The binder covered a largely nonpolar surface on an actinomycete non-canonical purine NTP pyrophosphatase, formed by neighbouring helices and the loops around them. All structures here were computed, and every change in binding reflects how a predictive model judged a variant's interface, not a measurement.

The target's sequence: MIDDVALITSNEGKAREYTLLLGREIVATSMDLIEIQSLDVVTVAEHKAADAYAKLRRPVLVDDSGLAVTAWNGLPGALSAHFLGAVGIPGLLAMAAGLPDRGASITTAIGYADATGVHVVAGTVHGTLTSVPRGSNGHSFDTVFIPAGGTQTFAEMPTERKNAISPRRRATDALRTHLTLARS

The starting binder, a 70-residue miniprotein: DDLDDLYDEFMKLVSKFSPKQKSKEPRAIAIMAEKLYNGKFQGNPKKHLKMLIKALKKLEKNDDFDDDFD

Folding the sequences together gives this model.
Amino acid sequence: MIDDVALITSNEGKAREYTLLLGREIVATSMDLIEIQSLDVVTVAEHKAADAYAKLRRPVLVDDSGLAVTAWNGLPGALSAHFLGAVGIPGLLAMAAGLPDRGASITTAIGYADATGVHVVAGTVHGTLTSVPRGSNGHSFDTVFIPAGGTQTFAEMPTERKNAISPRRRATDALRTHLTLARS
Amino acid sequence: DDLDDLYDEFMKLVSKFSPKQKSKEPRAIAIMAEKLYNGKFQGNPKKHLKMLIKALKKLEKNDDFDDDFD
Repeated sequence: MIDDVALITSNEGKAREYTLLLGREIVATSMDLIEIQSLDVVTVAEHKAADAYAKLRRPVLVDDSGLAVTAWNGLPGALSAHFLGAVGIPGLLAMAAGLPDRGASITTAIGYADATGVHVVAGTVHGTLTSVPRGSNGHSFDTVFIPAGGTQTFAEMPTERKNAISPRRRATDALRTHLTLARS
Repeated sequence: DDLDDLYDEFMKLVSKFSPKQKSKEPRAIAIMAEKLYNGKFQGNPKKHLKMLIKALKKLEKNDDFDDDFD
């Protein structure tokens, strides 16, 4: 099932997170993958999984995550990591300043590929952008994103609380459901 | 500054990046700038395009990346 899967990432912290979320050891493998030019994290994850499987010839997991700002028609989407690398959190907030609709969502897409094909699942959390960064926990845009249903940013939460509701948690739950149905 | 003039300045800056660099931060900025220019963003397009130009100029001046890889 997931026992012989390689997670394609250069980030060891991600491998540890997947180990916790999936309840078994997940080994990270780093490799160069073809990066298609899509704004949709699901499409990017699908293509990355296919490329990784073609190269490794064993079951693989990939993921891709993105911030979608409603006022920006879902951008930066799959570009989020590179966008933040270019403008940082201060640039993101400066561009978001004065927006009448500060609605946003974060999506993590997981691509799984094996001999039967490529399967993609996703988890999405809706919320809002803050006007200033708050909190020091986590990474990426955690300091500026408040998930719906509360008042704290992800960065103001203990790791356990974030991991209980995160986009990656939702995506891994969907992955488990998908793999269970495919086996039955 | 006129929006068309700002976008022309932006495109000239983008053209200075190698194809490898364009597959990272400059590519992300270029797509955002194109959507902004074509009216796909809620916001102030002149203000935001100026910010993206500033970000590209900073990326162009970052010698640490290029110096360390020879």

The binder's second helix lay across the target's L75, L79, H82, F83 and A86. The following loop ran past the target's A71 to N73, and the third helix met the target's A94 and M95. Each variant was built on the working design, the best so far, and compared with it.

## Variant 1

We begin with E to Y at position 25 and K to N at position 40. The binder's E25 had rested against the target's H82, G85 and A86, while its K40 made a backbone hydrogen bond to the target's N73.

The modelled interaction got much weaker, and no reliable pose emerged. An aromatic ring may fit poorly against that shallow stretch of helix, though either swap could have been responsible.

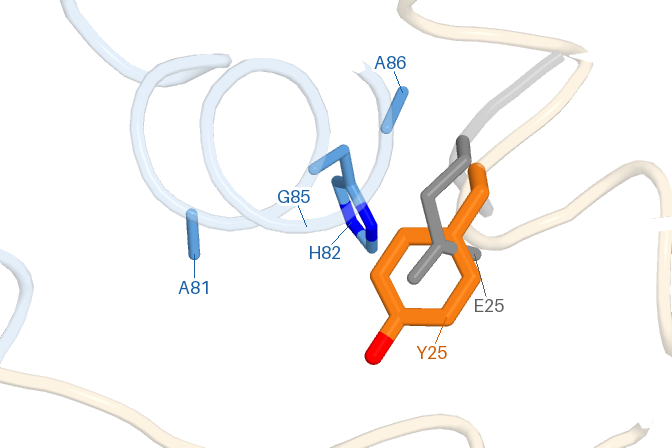
E to Y at position 25 near the target's H82, G85 and A86, with the old side chain gray, the new one orange and target residues blue. Dashes in these pictures mark polar contacts in a single prediction; the description keeps to bonds found in a majority of the models.

## Variant 2

Next came K to S at position 40, in the loop beside the target's N73, and L to Q at position 52, where the leucine had grazed the target's F83, V87 and M95.

The calculation strongly disfavored the pair and could not place the binder confidently. A polar amide may be unwelcome among those greasy neighbours, but losing the lysine could also have mattered.

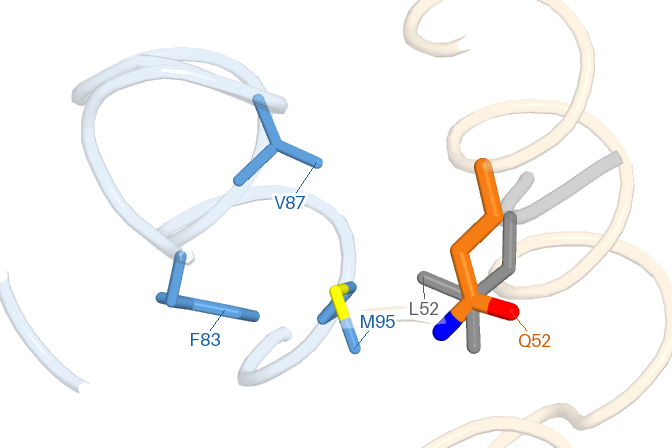
L to Q at position 52, with the target's F83, V87 and M95.

## Variant 3

This variant combined E to D at position 25, over the target's H82, G85 and A86, with R to F at position 27, where the arginine had leaned on the target's Q37.

Predicted affinity was lower. The binder's D25 hydrogen-bonded to the target's H82 but no longer reached G85 or A86, and the new phenylalanine only brushed Q37. Lost coverage probably outweighed the added bonding.

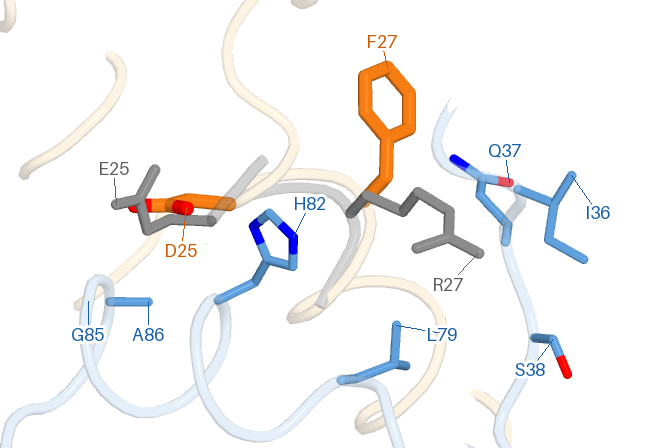
E to D at position 25 and R to F at position 27, near the target's Q37, H82, G85 and A86.

## Variant 4

Two methionines went into the second helix: E to M at position 25 and I to M at position 29. Both old residues had touched the target's A86.

This was predicted to be very harmful, leaving no trustworthy pose. Methionine is about as long as glutamate, so reach alone seemed insufficient, although the swap at 29 clouds that reading.

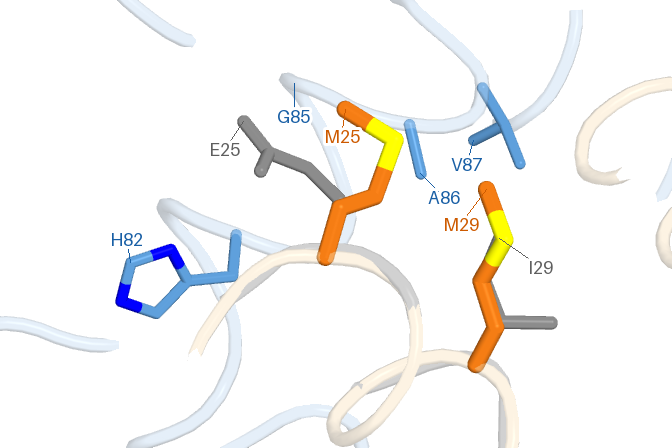
E to M at position 25 and I to M at position 29, laid onto the earlier pose beside the target's H82, G85, A86 and V87.

## Variant 5

Here the swaps were A to L at position 28, which faced the target's H82, and F to Y at position 41, which lay against the target's W72 and L75.

Predicted affinity was far lower, with the binder's placement uncertain. Leucine may have crowded a close approach between helices, or tyrosine may have pushed a hydroxyl into a nonpolar patch.

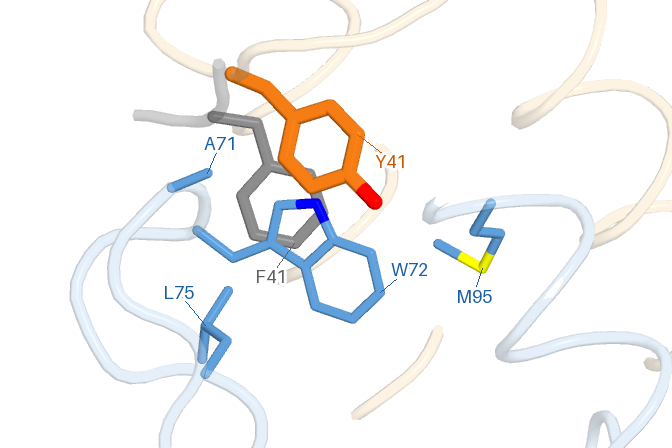
F to Y at position 41, with the target's A71, W72, L75 and M95.

## Variant 6

E to L at position 25 was paired with L to R at position 59. The glutamate had covered the target's H82, G85 and A86, and the third-helix leucine had just reached A86.

The pair was heavily disfavored by the calculation, which found no convincing pose. Every hydrophobic replacement at 25 had now fared this way, suggesting a preference for a polar tip, though none was tested alone.

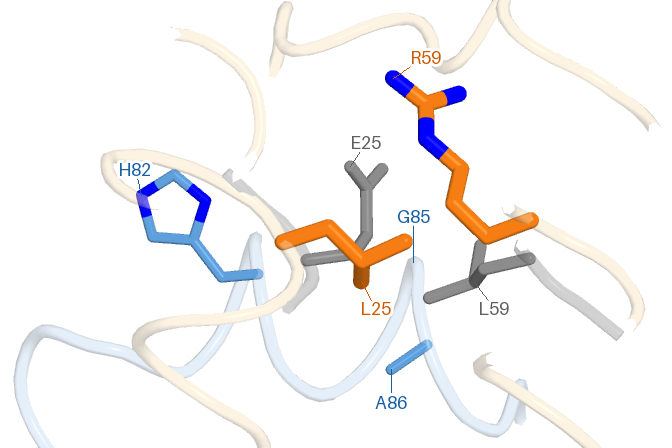
E to L at position 25 and L to R at position 59, near the target's H82, G85 and A86.

## Variant 7

Now consider S to G at position 23 and Q to N at position 42. The serine had skimmed the target's H82. The glutamine had lain against the target's A71, hydrogen-bonded backbone to backbone.

The modelled interaction got weaker. Glycine kept the faint contact, but asparagine lost the bond and only grazed the target's A71, W72 and L99. The shorter side chain may have shifted the loop, or glycine may have loosened the helix.

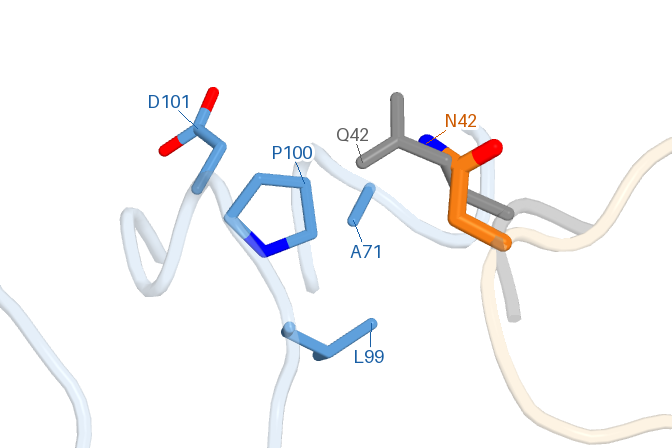
Q to N at position 42, with the target's A71, L99 and P100.

## Variant 8

The swaps were M to L at position 32 and M to L at position 51. The former methionine had nestled among the target's L75, P76 and F83, the latter against its G91, A94 and M95.

Together they were predicted to be harmful. The binder's L32 kept the same partners, while its L51 lost the target's G91. The contacts explain little, though branched leucine may fit less snugly than flexible methionine at 32.

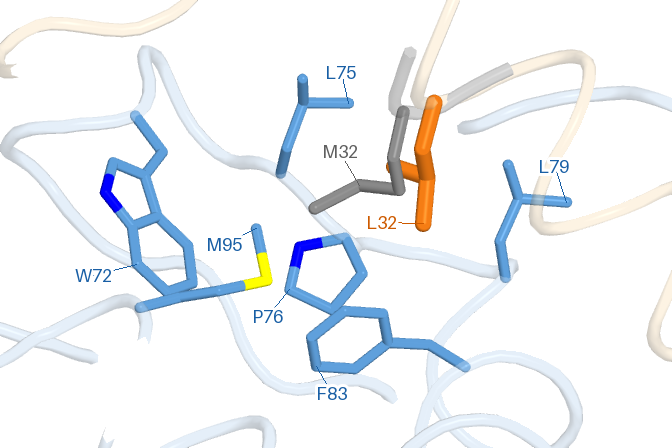
M to L at position 32, with the target's L75, P76, L79 and F83.

## Variant 9

E to K at position 25 came with F to M at position 41. The glutamate had spanned the target's H82, G85 and A86, and the phenylalanine had met its W72 and L75.

Predicted affinity was higher, and this became the working design. Both new residues kept their predecessors' partners. Elsewhere, the binder's K24 reached the target's E35, its Q42 made a backbone hydrogen bond to the target's W72, and its F69 settled on the target's A81. The binder's H48 lost a hydrogen bond to the target's M95, and its M51 left the target's A94.

Lysine offers a long stem with a charged tip, and methionine may have let the loop settle better. Neither can be credited alone.

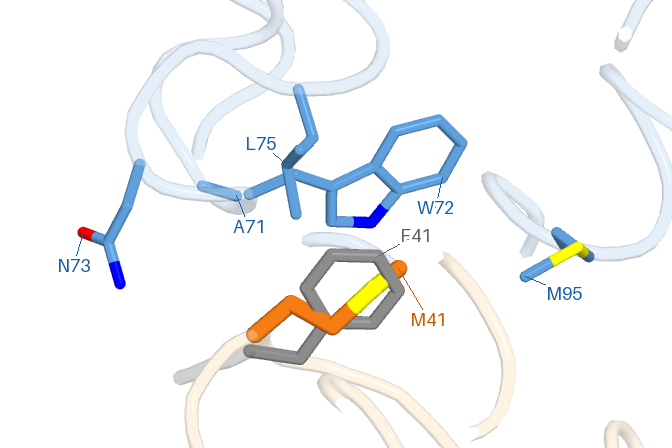
F to M at position 41, with the target's W72, N73 and L75.

## Variant 10

Next were K to L at position 24 and Q to W at position 42. The lysine had touched the target's H82 and formed a salt bridge with its E35. The glutamine's backbone had bonded to the target's A71 and W72.

The calculation disfavored this variant. Leucine kept the neighbours but could not form the salt bridge, and tryptophan lost the backbone bonds, merely brushing the target's M95. Either loss could account for the result.

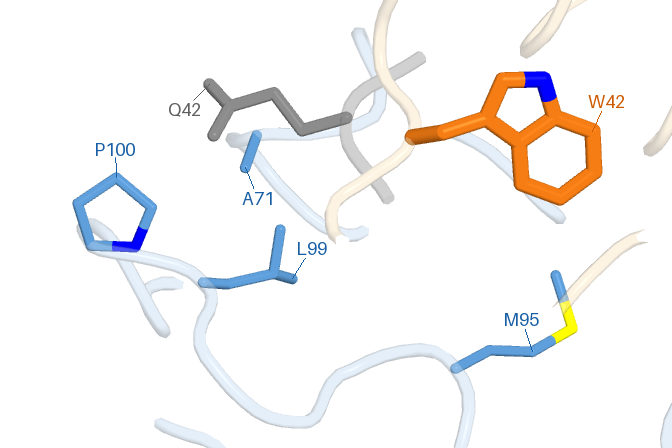
Q to W at position 42, with the target's A71, M95, L99 and P100.

## Variant 11

This variant carried L to I at position 52, lightly touching the target's F83, V87 and M95, and F to S at position 69, in the binder's tail against the target's A81, L84 and G85.

The modelled interaction became much weaker. Isoleucine retained only a faint contact with the target's M95, and serine scarcely reached its A81 and H82. Both replacements of the binder's L52 had now accompanied large losses, hinting that its shape mattered despite its light contacts.

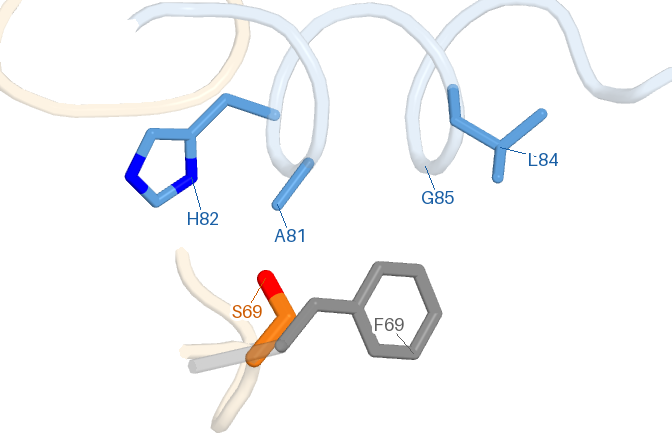
F to S at position 69, with the target's A81, H82, L84 and G85.

## Variant 12

M to Q at position 51 altered a residue lying on the target's G91 and M95, and D to S at position 67 altered one that grazed the target's H82.

Predicted affinity was essentially unchanged, so the working design stayed. Glutamine touched the target's G91, A94 and M95 lightly, and serine made no lasting contact. The binder's H48 regained its bond to the target's M95, perhaps offsetting looser packing.

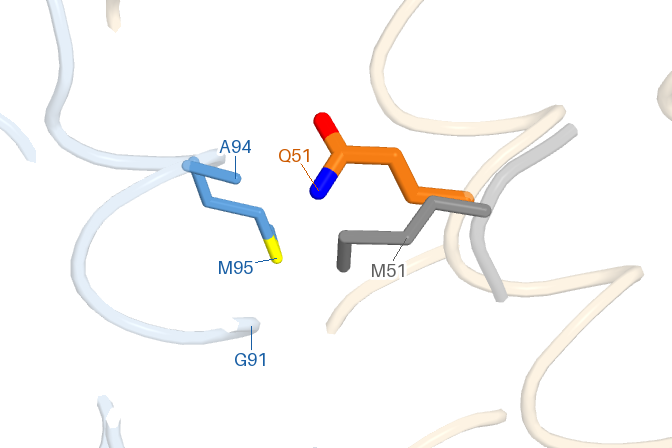
M to Q at position 51, with the target's G91, A94 and M95.

## Variant 13

Then came I to L at position 29, against the target's A86, and M to I at position 51, against the target's G91 and M95.

The pair was predicted to be helpful and was carried forward. Leucine stayed on the target's A86, and isoleucine covered its A94 and M95. The binder's K47 and H48 hydrogen-bonded to the backbone of those same residues, respectively, while its A28 moved from the target's F83 to L79. The helices had probably seated better, though through which swap is unclear.

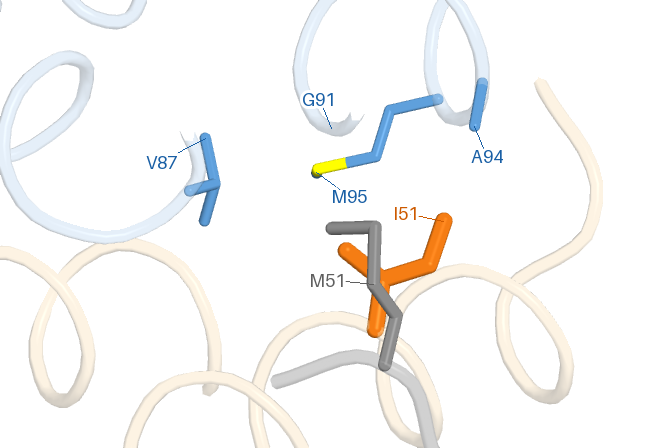
M to I at position 51, with the target's V87, G91, A94 and M95.

## Variant 14

I to V at position 31 trimmed a side chain resting on the target's L79. Q to K at position 42 changed the residue whose backbone bonded to the target's A71 and W72.

The swaps were predicted to be harmless but brought no gain, and were not kept. Both preserved the old contacts. Lysine, long and slender like glutamine, apparently left the loop's backbone in place.

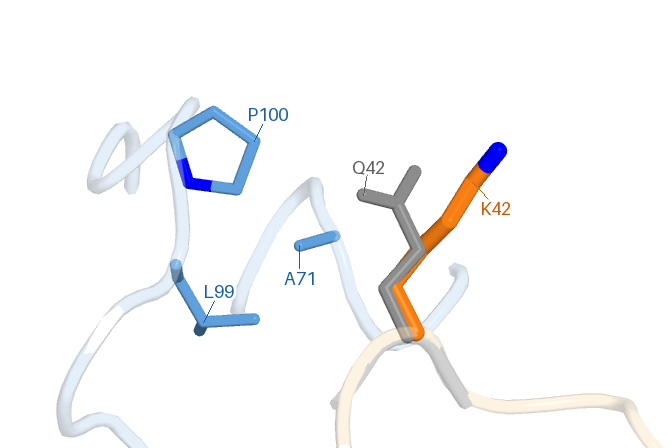
Q to K at position 42, with the target's A71, L99 and P100.

## Variant 15

Q to K at position 42, beside the target's A71 and W72, returned with D to S at position 67, which by now had no stable target contact.

The modelled interaction held about level, and the working design stood. The backbone bonds survived and serine stayed clear of the target, consistent with both swaps being tolerated.

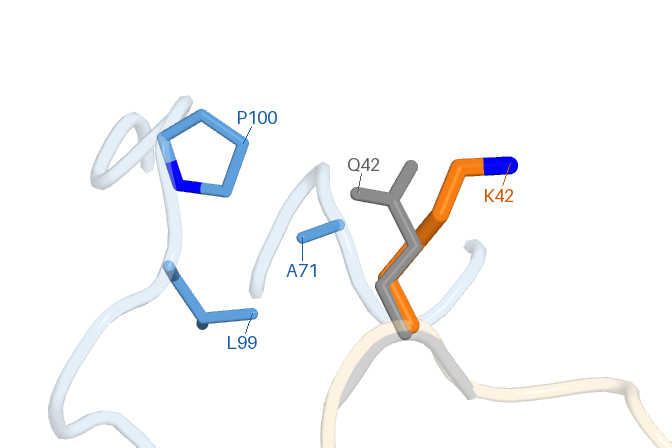
Q to K at position 42, beside the target's A71, L99 and P100.

## Variant 16

Both swaps lay in the tail: D to S at position 67, off the target, and F to Y at position 69, on the target's A81.

The calculation showed no real preference, and neither was adopted. Tyrosine lost the contact and serine made none. The tail's hold therefore seemed dispensable, pointing suspicion toward position 52 in variant 11.

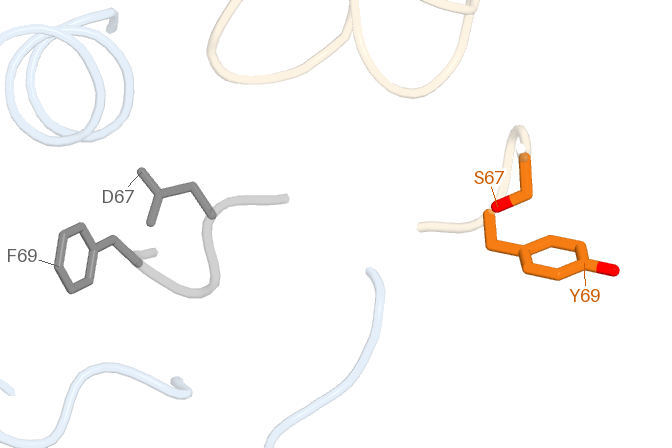
F to Y at position 69 and D to S at position 67, with the old binder laid onto the new pose and no target residue close enough to draw.

## Variant 17

Q to E at position 42, bonded to the target's A71 and W72, accompanied D to Y at position 70, which had touched the target's K14.

Predicted affinity hardly moved, leaving the working design in place. Glutamate kept the backbone bonds, while tyrosine found no steady partner. With either charge tolerated at 42, shape probably mattered more.

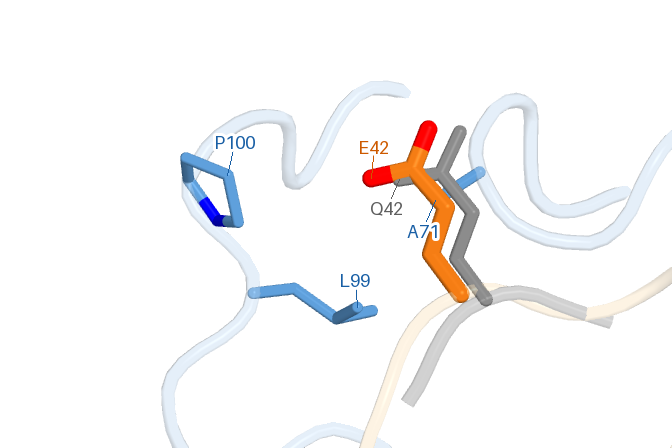
Q to E at position 42, with the target's A71, L99 and P100.

## Variant 18

K to F at position 47 replaced a residue hydrogen-bonded to the backbone of the target's A94, and F to Q at position 69 replaced one lying on the target's A81.

The pair was predicted to be neutral and was set aside. The new phenylalanine lay against the target's A94, perhaps compensating for the lost bond, and glutamine made no persistent contact.

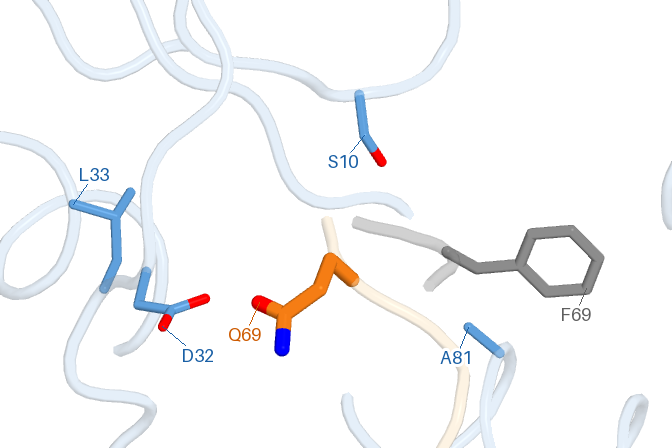
F to Q at position 69, with the target's S10, D32, L33 and A81.

## What the target wants

The best design was variant 13, with a confidently modelled interface and much higher predicted affinity than the start. It carried E to K at position 25, I to L at position 29, F to M at position 41 and M to I at position 51.

Its sequence: DDLDDLYDEFMKLVSKFSPKQKSKKPRALAIMAEKLYNGKMQGNPKKHLKILIKALKKLEKNDDFDDDFD

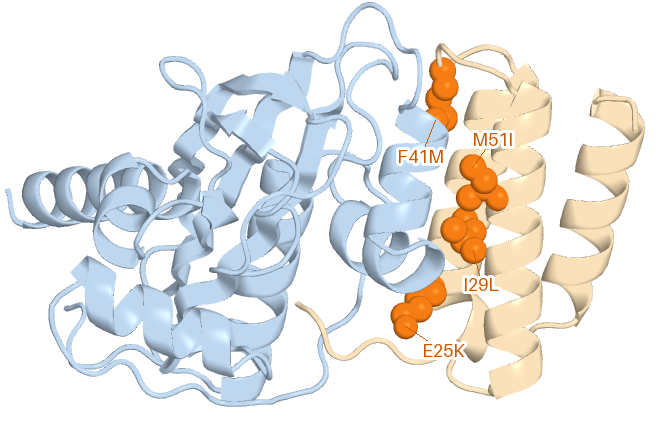
The final complex, with the target pale blue, the binder pale orange and the side chains that differ from the start as orange spheres.

Since swaps came in pairs, the lessons for single positions are inferences. The predictions favor a nonpolar face on the binder's second helix, with small A28, L29, a branched residue at 31 and M32 covering the target's L75 to A86. At its edge they favor lysine at 25 over the target's H82, G85 and A86, with K24 and R27 retained near the target's E35 and Q37.

In the binder's loop, they favor keeping K40, methionine at 41 against the target's W72 and L75, and a long polar residue at 42 that preserves backbone bonding to the target's A71 and W72. On the third helix, they favor H48, I51 and L52 around the target's A94 and M95. The binder's position 47 and tail appear tolerant.

The predictions argue against hydrophobic or short side chains at binder position 25, added bulk at 28, asparagine or tryptophan at 42, and replacing the leucine at 52.